The target is a copper binding protein from Candidatus Ishikawaella capsulata, and the binder is an antibody Fv. Structures and outcomes alike were computed, and none was measured by experiment.

Target sequence: MAYLTKEIYLMEVQSAIIVWCTVPDQATAEMLAKETLKEKITTCVTILPHVKSIYLWENNIVTSDELQMLFKGNACHQQELFKLIKKLHPYKLPEIFSILIDSGEAKYLTWLY

Starting binder: VH: EVQLVESGGGLVQPGGSLRLSCAASGFTFSNKDMHWVRQAPGKGLEWVGLIDPSDGSTIYDPKFQDRATISADNSKNTAYLQMNSLRAEDTAVYYCARYRAVSLDYWGQGTLVTVSS VL: DIQMTQSPSSLSASVGDRVTITCRASRDISNYLNWYQQKPGKAPKVLIYYAKKLEEGVPSRFSGSGSGTDYTLTISSLQPEDFATYYCLQNKDDPLTFGQGTKVEIK

Modelled complex:
């Protein structure tokens, strides 16, 4: 007797993600947060001010002052969220990637969905 | 494909009323603000107001506040503009437009309202 | 209310010319400025949003610049299909307000 429990479980399990994206200034951060929340493709946006990005560029170490955005919500909106962030972002190659939320407090995750 | 189609324009006498419709298709209507913009013949664009169909909240240009009412019916994907106490200077093409991603990105073709005696 | 002053009100130009149109807001609008093109008998069409972002499908000869209160639309090499009226719109604060328009005519 074959169980389909894992397939049913995967089809019914909602997943939460955090999309990471850096922005150059507060006005951009607030604009992105408001527009993505308005489309209901993210539930909560956290803005970490005063971060530094340090990286190699043409063999030089470059430091940029930025803000880090965390877009938290249902994974089913991931592609729409990437597309909207890219549409609105001032950079040609913005930092946009997602991290799966492995686990969390149950009522909080239900609210994110 | 996104479409907005205005209707309900026509000839109205001064002091009369009119209800314009904006039928929307090709997108999730309930989560996009819908705006009304008008243009008198040979003149520029003039913002009338907006509605958020998700909660029915509205914002108007103050010069229309007392005689314009914007509403929406989510079951019909339709926004409405009711104008009362019409005057000759209300003669215009009335457009509806969708707000998305910091712009009015799609507009209908407009419906002409002519106010004359 | 934020007042938008658009200039010029009209201009004549030839195909291939570089055209610039300016809008000045009565106070800071923080890049909440859009540019629209309108041809006779047609609805406006968005060209530029958030001051500098080009709408999908709009030719790259169109560009937006500026910040704060002063914004510019540039057409780098005017084409026959670009003869139209252009409007700026601020959407920083309600009520939304348009500039009075700039008619671009063939010389």
């Amino acid at each position: 007797m074959a169980y389909l429990t894992k397939e049913i479980y995967l089809m019914e399990v909602q997943s939460a993600i955090i999309v990471w994206c850096t922005v150059p200034d507060q006005a951009t951060a607030e604009m992105l947060a408001k527009e993505t929340l308005k489309e209901k493709i993210t539930t909560c946006v956290t803005i970490l001010p005063h971060v530094k990005s340090i990286y190699l560029w043409e063999n030089n170490i470059v430091t940029s002052d930025e803000l880090q955005m965390l877009f938290k919500g249902n994974a089913c909106h991931q592609q729409e969220l990437f597309k909207l962030i890219k549409k609105l972002h001032p950079y040609k190659l913005p930092e946009i990637f997602s991290i799966l939320i492995d686990s969390g407090e149950a009522k909080y995750l239900t609210w994110l969905y | 494909e996104v479409q907005l189609v205005e209707s309900g324009g026509g000839l109205v006498q001064p002091g009369g009323s009119l209800r314009l419709s904006c039928a929307a298709s090709g997108f999730t209507f309930s989560n996009k603000d819908m705006h009304w913009v008008r243009q008198a013949p040979g003149k520029g664009l003039e913002w009338v107001g907006l509605i958020d169909p998700s909660d029915g909240s509205t914002i108007y240009d103050p010069k229309f506040q007392d005689r314009a009412t914007i509403s929406a019916d989510n079951s019909k994907n339709t926004a409405y503009l009711q104008m009362n106490s019409l005057r000759a200077e209300d003669t215009a093409v009335y457009y509806c437009a969708r707000y998305r991603a910091v712009s009015l990105d799609y507009w209908g073709q407009g419906t002409l309202v002519t106010v004359s005696s | 209310d934020i007042q938008m002053t658009q200039s010029p009100s009209s201009l004549s130009a030839s195909v291939g010319d570089r055209v610039t149109i300016t809008c000045r807001a009565s106070r800071d609008i923080s890049n909440y400025l859009n540019w629209y093109q309108q041809k006779p008998g047609k609805a406006p069409k968005v060209l530029i949003y958030y001051a500098k972002k080009l709408e999908e499908g709009v030719p790259s000869r169109f560009s937006g610049s500026g910040s704060g209160t002063d914004y510019t639309l540039t057409i780098s090499s005017l084409q026959p299909e670009d003869f139209a009226t252009y409007y700026c719109l601020q959407n920083k604060d309600d009520p939304l307000t348009f500039g009075q328009g700039t008619k671009v005519e063939i010389k």

The site spans two helical stretches of the target, A27 to E39 and E80 to L88, with the loop residues K40 and H89. It mixes the hydrophobic M31, L84 and L88 with lysines and glutamates. Numbering runs sequentially along each chain. Binder residues are marked heavy-chain or light-chain, and unmarked residues are the target's. Each mutant was made from the baseline, the best design up to that point, and compared with it.

## Mutant 1

Heavy-chain V102→A was combined with light-chain Y32→L and Y50→W. The valine, in CDR-H3, had rested against M31, E35 and L88, and both tyrosines against M31. Predicted binding deteriorated sharply.

The alanine made only a backbone hydrogen bond to E35. The leucine still met M31, and the tryptophan reached A27, T28 and M31. The pose shifted, and heavy-chain N31 lost its hydrogen bond to the E39 backbone. Reshaping so many neighbours of M31 probably disturbed the fit.

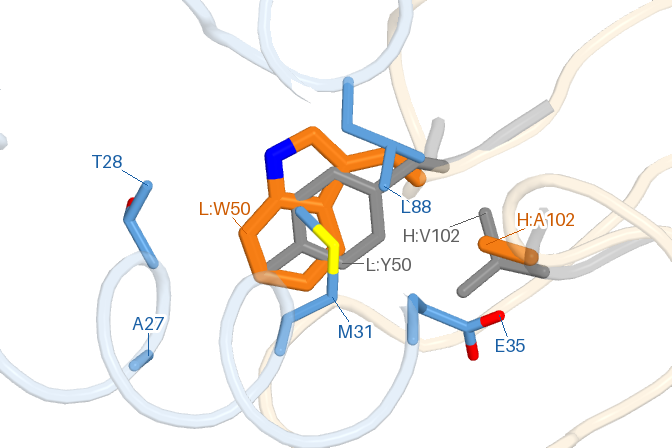
Light-chain Y50→W and heavy-chain V102→A near M31, E35 and L88, with old side chains gray, new ones orange and target residues blue. Each close-up shows one of several predicted models, with close polar atoms joined by dashes; some don't hold up in repeat predictions, and the text doesn't count them.

## Mutant 2

The substitutions were heavy-chain R100→S and A101→G with light-chain Y50→S. The arginine had formed a salt bridge with E39, the alanine had touched K87 and L88, and the tyrosine had touched M31. Binding was predicted to be far weaker.

No reliable pose emerged. Every replacement was smaller, so lost contact surface and a more flexible CDR-H3 were plausible causes.

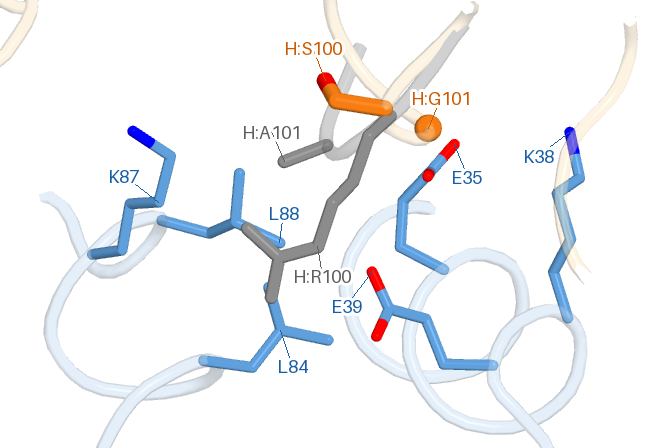
Heavy-chain A101→G and R100→S overlaid on the baseline pose, near E39, K87 and L88.

## Mutant 3

Heavy-chain V102→T came with light-chain K92→F and L96→Y. The valine had contacted M31, E35 and L88, while the other residues, both in CDR-L3, had no consistent target contact. With these introduced, predicted affinity rose, and all three were carried into the new baseline.

The threonine kept M31 and E35 but not L88, and neither new aromatic engaged the target. Threonine offers valine's branched shape plus a hydroxyl, which may suit a spot between a methionine and a glutamate. The contacts did not explain the gain, however, and no single substitution could be credited.

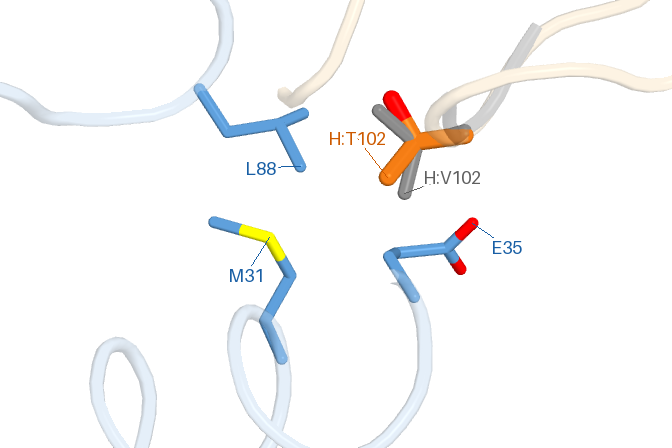
Heavy-chain V102→T beside M31, E35 and L88.

## Mutant 4

Heavy-chain A101→L and T102→V were joined by light-chain Y32→R. The alanine had sat against K87 and L88, the threonine against M31 and E35, and the tyrosine against M31. The computed outcome was strongly negative for binding.

The complex could not be modelled with confidence. Valine had been accommodated in the starting design, so the likelier causes were the leucine's added bulk or the arginine's charge beside the hydrophobic M31.

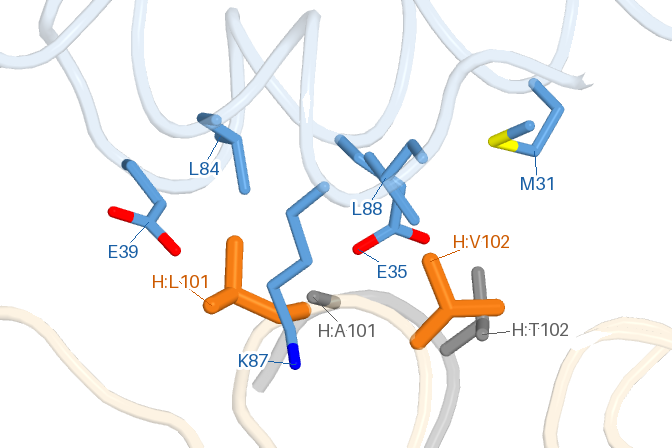
Heavy-chain A101→L and T102→V superimposed on the baseline pose, near M31, E35, K87 and L88.

## Mutant 5

This mutant carried heavy-chain D33→W, A101→Y and T102→V. The aspartate, in CDR-H1, had formed a salt bridge with K38. The alanine had met K87 and L88, and the threonine M31 and E35. Predicted binding of the target deteriorated.

The tryptophan lay against K38 without pairing its charge, and the tyrosine reached E39, L84 and K87. The valine touched E35 and L88, with a backbone hydrogen bond to E35. Heavy-chain K32 and D52 gained salt bridges to E39 and K40, and heavy-chain Y99 a hydrogen bond to K38. Meanwhile heavy-chain R100 lost E39, and light-chain Y49 lost its hydrogen bond to the K87 backbone. The new contacts apparently did not make up for those displaced.

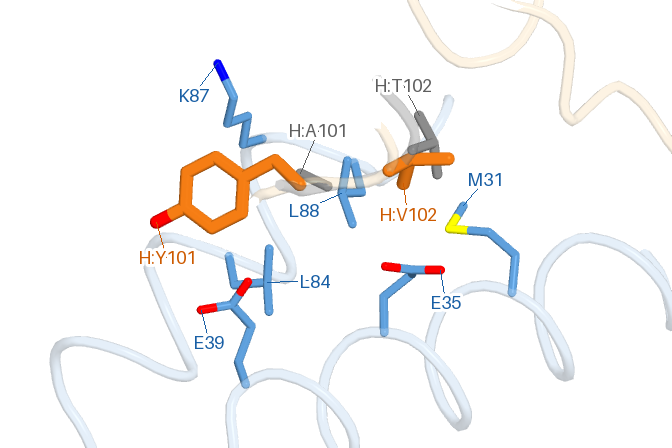
Heavy-chain A101→Y and T102→V among M31, E35, E39, L84, K87 and L88.

## Mutant 6

Heavy-chain N31→K changed a CDR-H1 residue that only grazed K38 and E39 in this baseline. Predicted binding was about the same, and the substitution was not kept.

The lysine brushed K38, E39, K40 and H77 without a firm interaction, as might be expected at the rim of an interface.

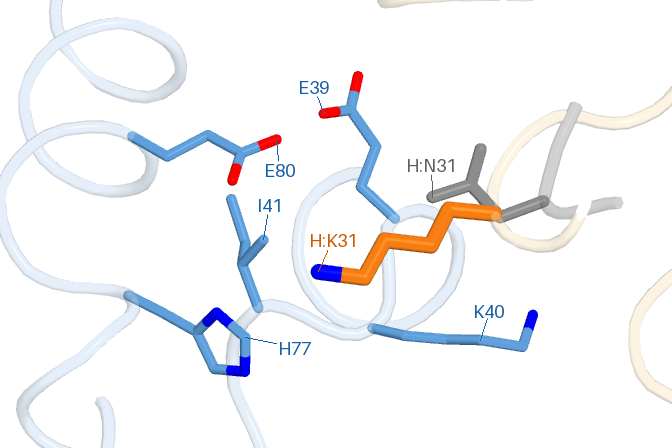
Heavy-chain N31→K near E39, K40, H77 and E80.

## Mutant 7

Heavy-chain N31→H and Y99→H were combined with light-chain Y49→E. The asparagine's contacts had been marginal. The heavy-chain tyrosine had hydrogen-bonded to E35 and leaned on E35 and K38. The light-chain tyrosine, a framework residue, had lain against K87 and hydrogen-bonded to its backbone. With these changes, predicted affinity fell steeply.

No dependable pose was found. Removing a tyrosine from each helix probably mattered most, and placing a glutamate near K87 was not enough to compensate.

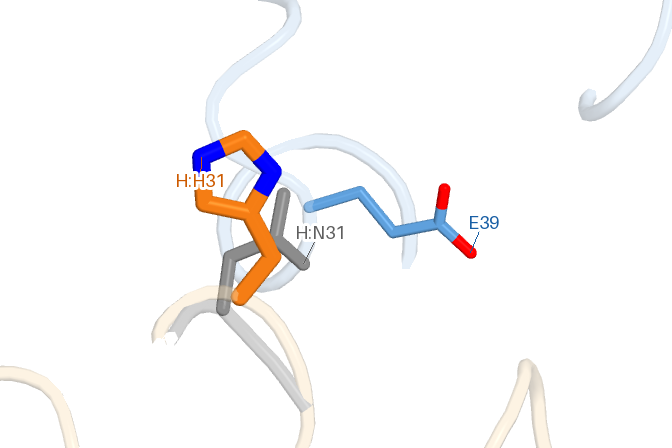
Heavy-chain N31→H laid onto the baseline pose, next to E39.

## Mutant 8

Heavy-chain T102→H alone replaced the residue nestled against M31 and E35. The computed result was heavily unfavorable for binding.

The mutant had no convincing pose, and here the loss could be assigned to one substitution. An imidazole ring was probably too large for a space that had accepted threonine and valine.

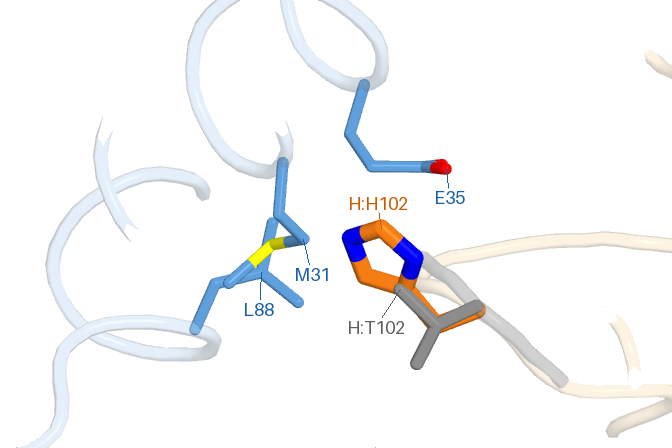
Heavy-chain T102→H overlaid on the baseline pose, near M31, E35 and L88.

## Mutant 9

Heavy-chain Y99→I and T102→V came with light-chain P95→L. The tyrosine had engaged E35 and K38, and the threonine M31 and E35, while the proline had no lasting target contact. Predicted binding deteriorated greatly.

The binder could not be placed reliably. Isoleucine cannot reproduce the tyrosine's hydrogen bond to E35, and losing the proline may also have altered the shape of CDR-L3.

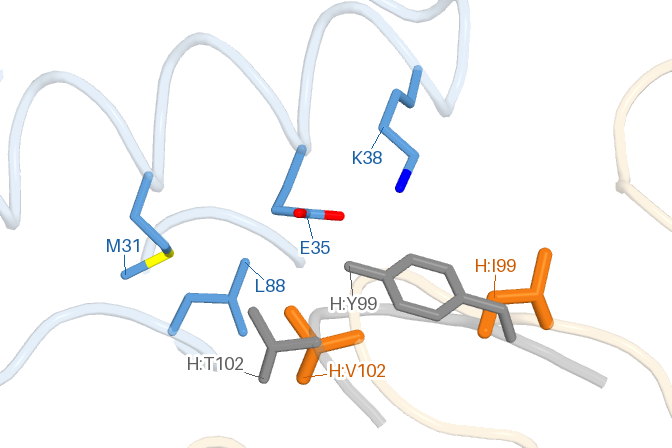
Heavy-chain T102→V and Y99→I with M31, E35, K38 and L88.

## Mutant 10

The substitutions were heavy-chain D33→G and Y99→W with light-chain Y32→W. The aspartate had paired with K38, the heavy-chain tyrosine had contacted E35 and K38, and the light-chain tyrosine M31. Binding was expected to be much weaker.

Modelling gave no trustworthy pose. Glycine removed the partner charge for K38, and tryptophan lacks the hydroxyl that could bond to E35, so the hold on this helix probably suffered twice.

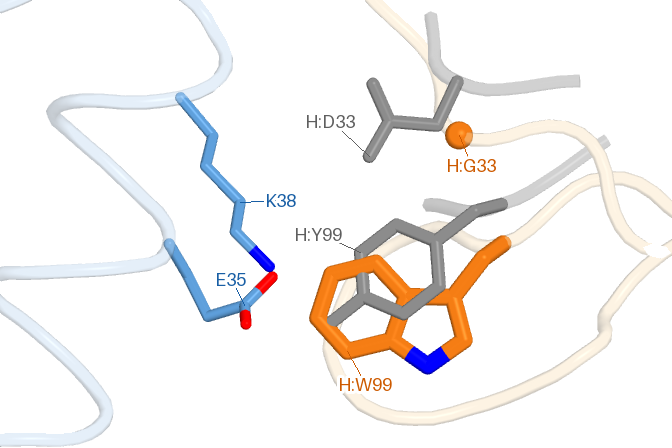
Heavy-chain Y99→W and D33→G with E35 and K38.

## Mutant 11

This mutant carried light-chain Y32→W, Y49→Q and K53→T. In that order, the old residues had touched M31, lain against K87 while bonding to its backbone, and met L88 while bonding to the H89 backbone. Predicted affinity fell substantially.

The tryptophan spread across M31, K34 and E35, and heavy-chain K32 gained a salt bridge to E39. The glutamine and threonine, though, made only glancing contacts, and heavy-chain A101 lost K87. The shorter side chains probably could not reach the backbone at the helix end, which would outweigh the gains elsewhere.

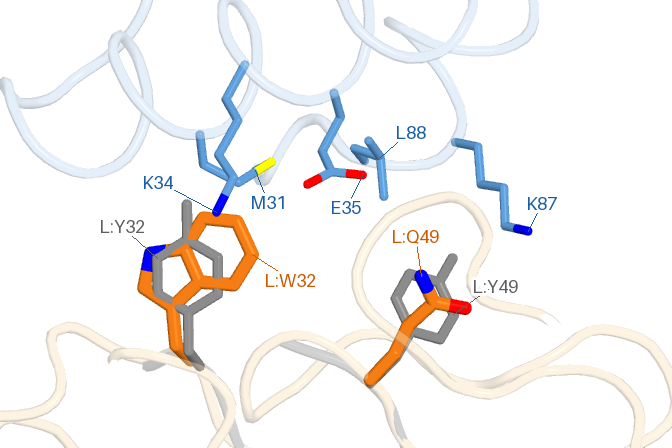
Light-chain Y32→W and Y49→Q near M31, K34, E35, K87 and L88.

## Mutant 12

Heavy-chain R100→Y replaced the CDR-H3 arginine that had lain against E39 and formed a salt bridge with it. The computed outcome was positive for binding, and this mutant became the baseline.

The tyrosine kept contact with E39 and added L84 and K87. Heavy-chain K32 took over the salt bridge to E39, and heavy-chain D52 gained one to K40. The ring probably helped by spanning both helices while a neighbour supplied the charge. Mutant 5 had made similar contacts from heavy-chain position 101, but had also given up bonds to K38 and K87.

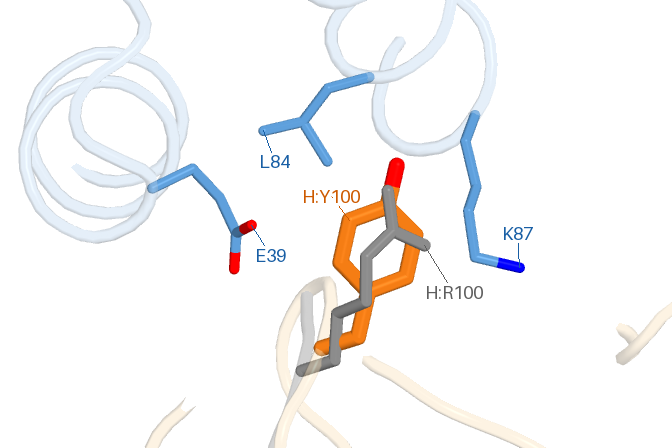
Heavy-chain R100→Y against E39, L84 and K87.

## Mutant 13

Heavy-chain N31→L and T102→G were joined by light-chain Y50→W. The asparagine had skimmed K38, E39 and K40. The threonine had contacted M31 and E35, with a backbone hydrogen bond to the latter, and the tyrosine had met M31. Predicted binding deteriorated severely.

No credible pose resulted. As in mutant 1, a smaller residue at heavy-chain position 102 accompanied the light-chain tryptophan, and either could have spoiled the fit around M31.

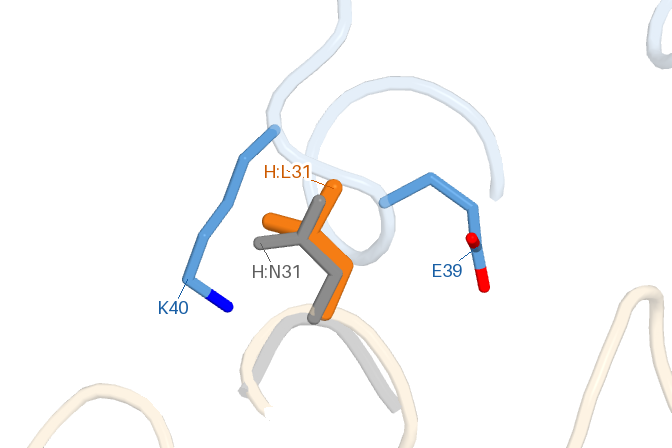
Heavy-chain N31→L superimposed on the baseline pose, beside E39 and K40.

## Mutant 14

Heavy-chain N31→K was tried on the newer baseline, where the asparagine lightly touched K38, E39 and K40. Binding was predicted to be essentially the same, and the asparagine stayed.

This time the lysine formed a salt bridge with E80. An exposed ion pair may gain little over leaving both charges in water.

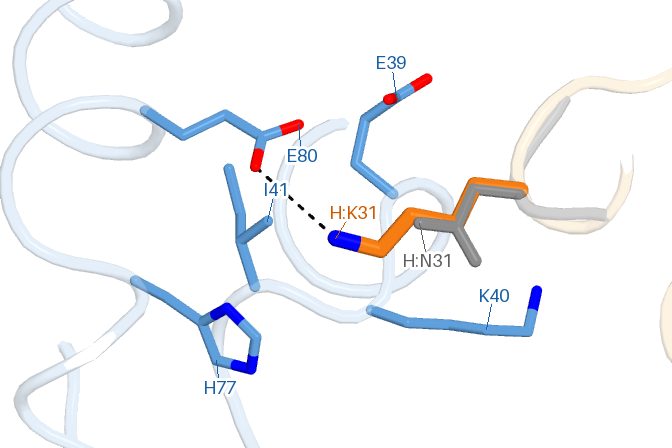
Heavy-chain N31→K with E39, K40, H77 and E80.

## Mutant 15

Heavy-chain D33→E lengthened the acidic side chain paired with K38. Predicted affinity held steady, and the baseline was unchanged.

The glutamate preserved the salt bridge, suggesting that the flexible lysine could accommodate either length.

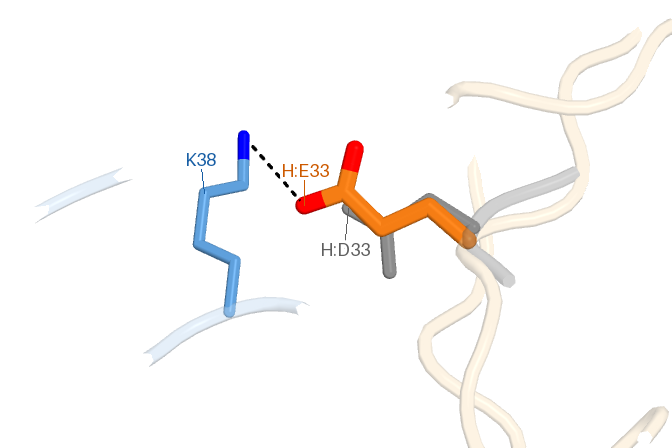
Heavy-chain D33→E beside K38.

## Mutant 16

Light-chain S30→V altered a CDR-L1 residue with no persistent target contact. The computed outcome was flat for binding, and the substitution was not adopted.

The valine just reached A27, probably burying too little surface to matter.

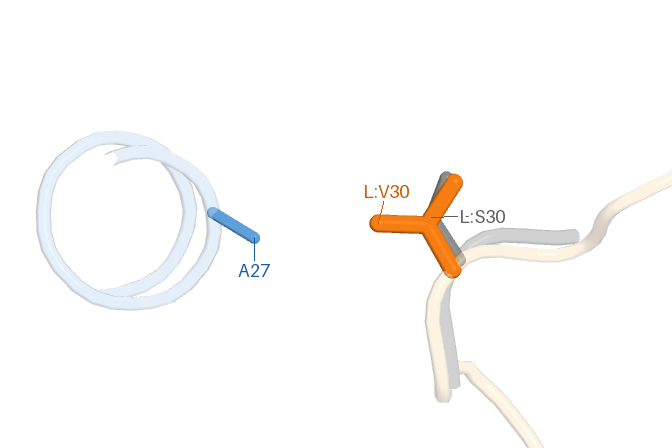
Light-chain S30→V near A27.

## The resulting design

Mutant 12 was the best overall, combining heavy-chain R100→Y and V102→T with light-chain K92→F and L96→Y. It was predicted to bind far better than the starting design, with a confidently modelled interface.

Final binder: VH: EVQLVESGGGLVQPGGSLRLSCAASGFTFSNKDMHWVRQAPGKGLEWVGLIDPSDGSTIYDPKFQDRATISADNSKNTAYLQMNSLRAEDTAVYYCARYYATSLDYWGQGTLVTVSS VL: DIQMTQSPSSLSASVGDRVTITCRASRDISNYLNWYQQKPGKAPKVLIYYAKKLEEGVPSRFSGSGSGTDYTLTISSLQPEDFATYYCLQNFDDPYTFGQGTKVEIK

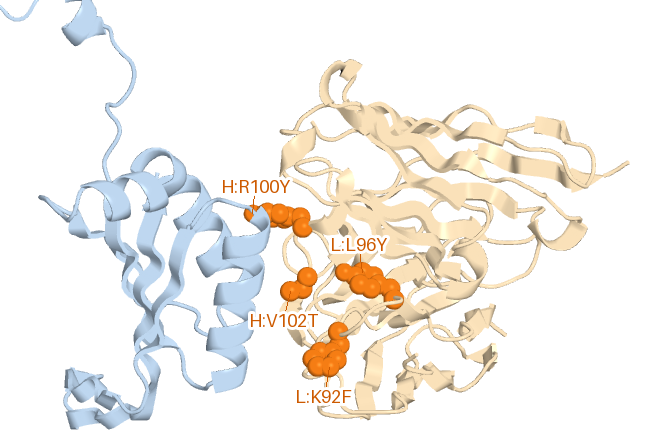
The final complex, with the target pale blue, the binder pale orange and side chains that differ from the start as orange spheres.

## What the target wants

The predictions favored an interface centred on CDR-H3. Heavy-chain Y99 supplied a hydrogen bond to E35 and a ring against K38, Y100 spanned E39, L84 and K87, and a small A101 fitted against K87 and L88. Heavy-chain position 102 suited a compact, branched side chain, with threonine in the best design.

Around this core, the models favored complementary charges: heavy-chain K32 for E39, an acid at heavy-chain position 33 for K38, heavy-chain D52 for K40 (also hydrogen-bonded by heavy-chain S54), and light-chain E55 for K87. Light-chain Y32 and Y50 covered M31, while light-chain Y49 and K53 reached the backbone of K87 and H89.

The clearest thing to avoid was histidine at heavy-chain position 102. Mutants that shrank that residue, resized heavy-chain A101, removed the acid facing K38, or replaced heavy-chain Y99 or the light-chain contact tyrosines also fared poorly, though always alongside other substitutions. Extra rim contacts from heavy-chain position 31 or light-chain position 30 brought no predicted benefit.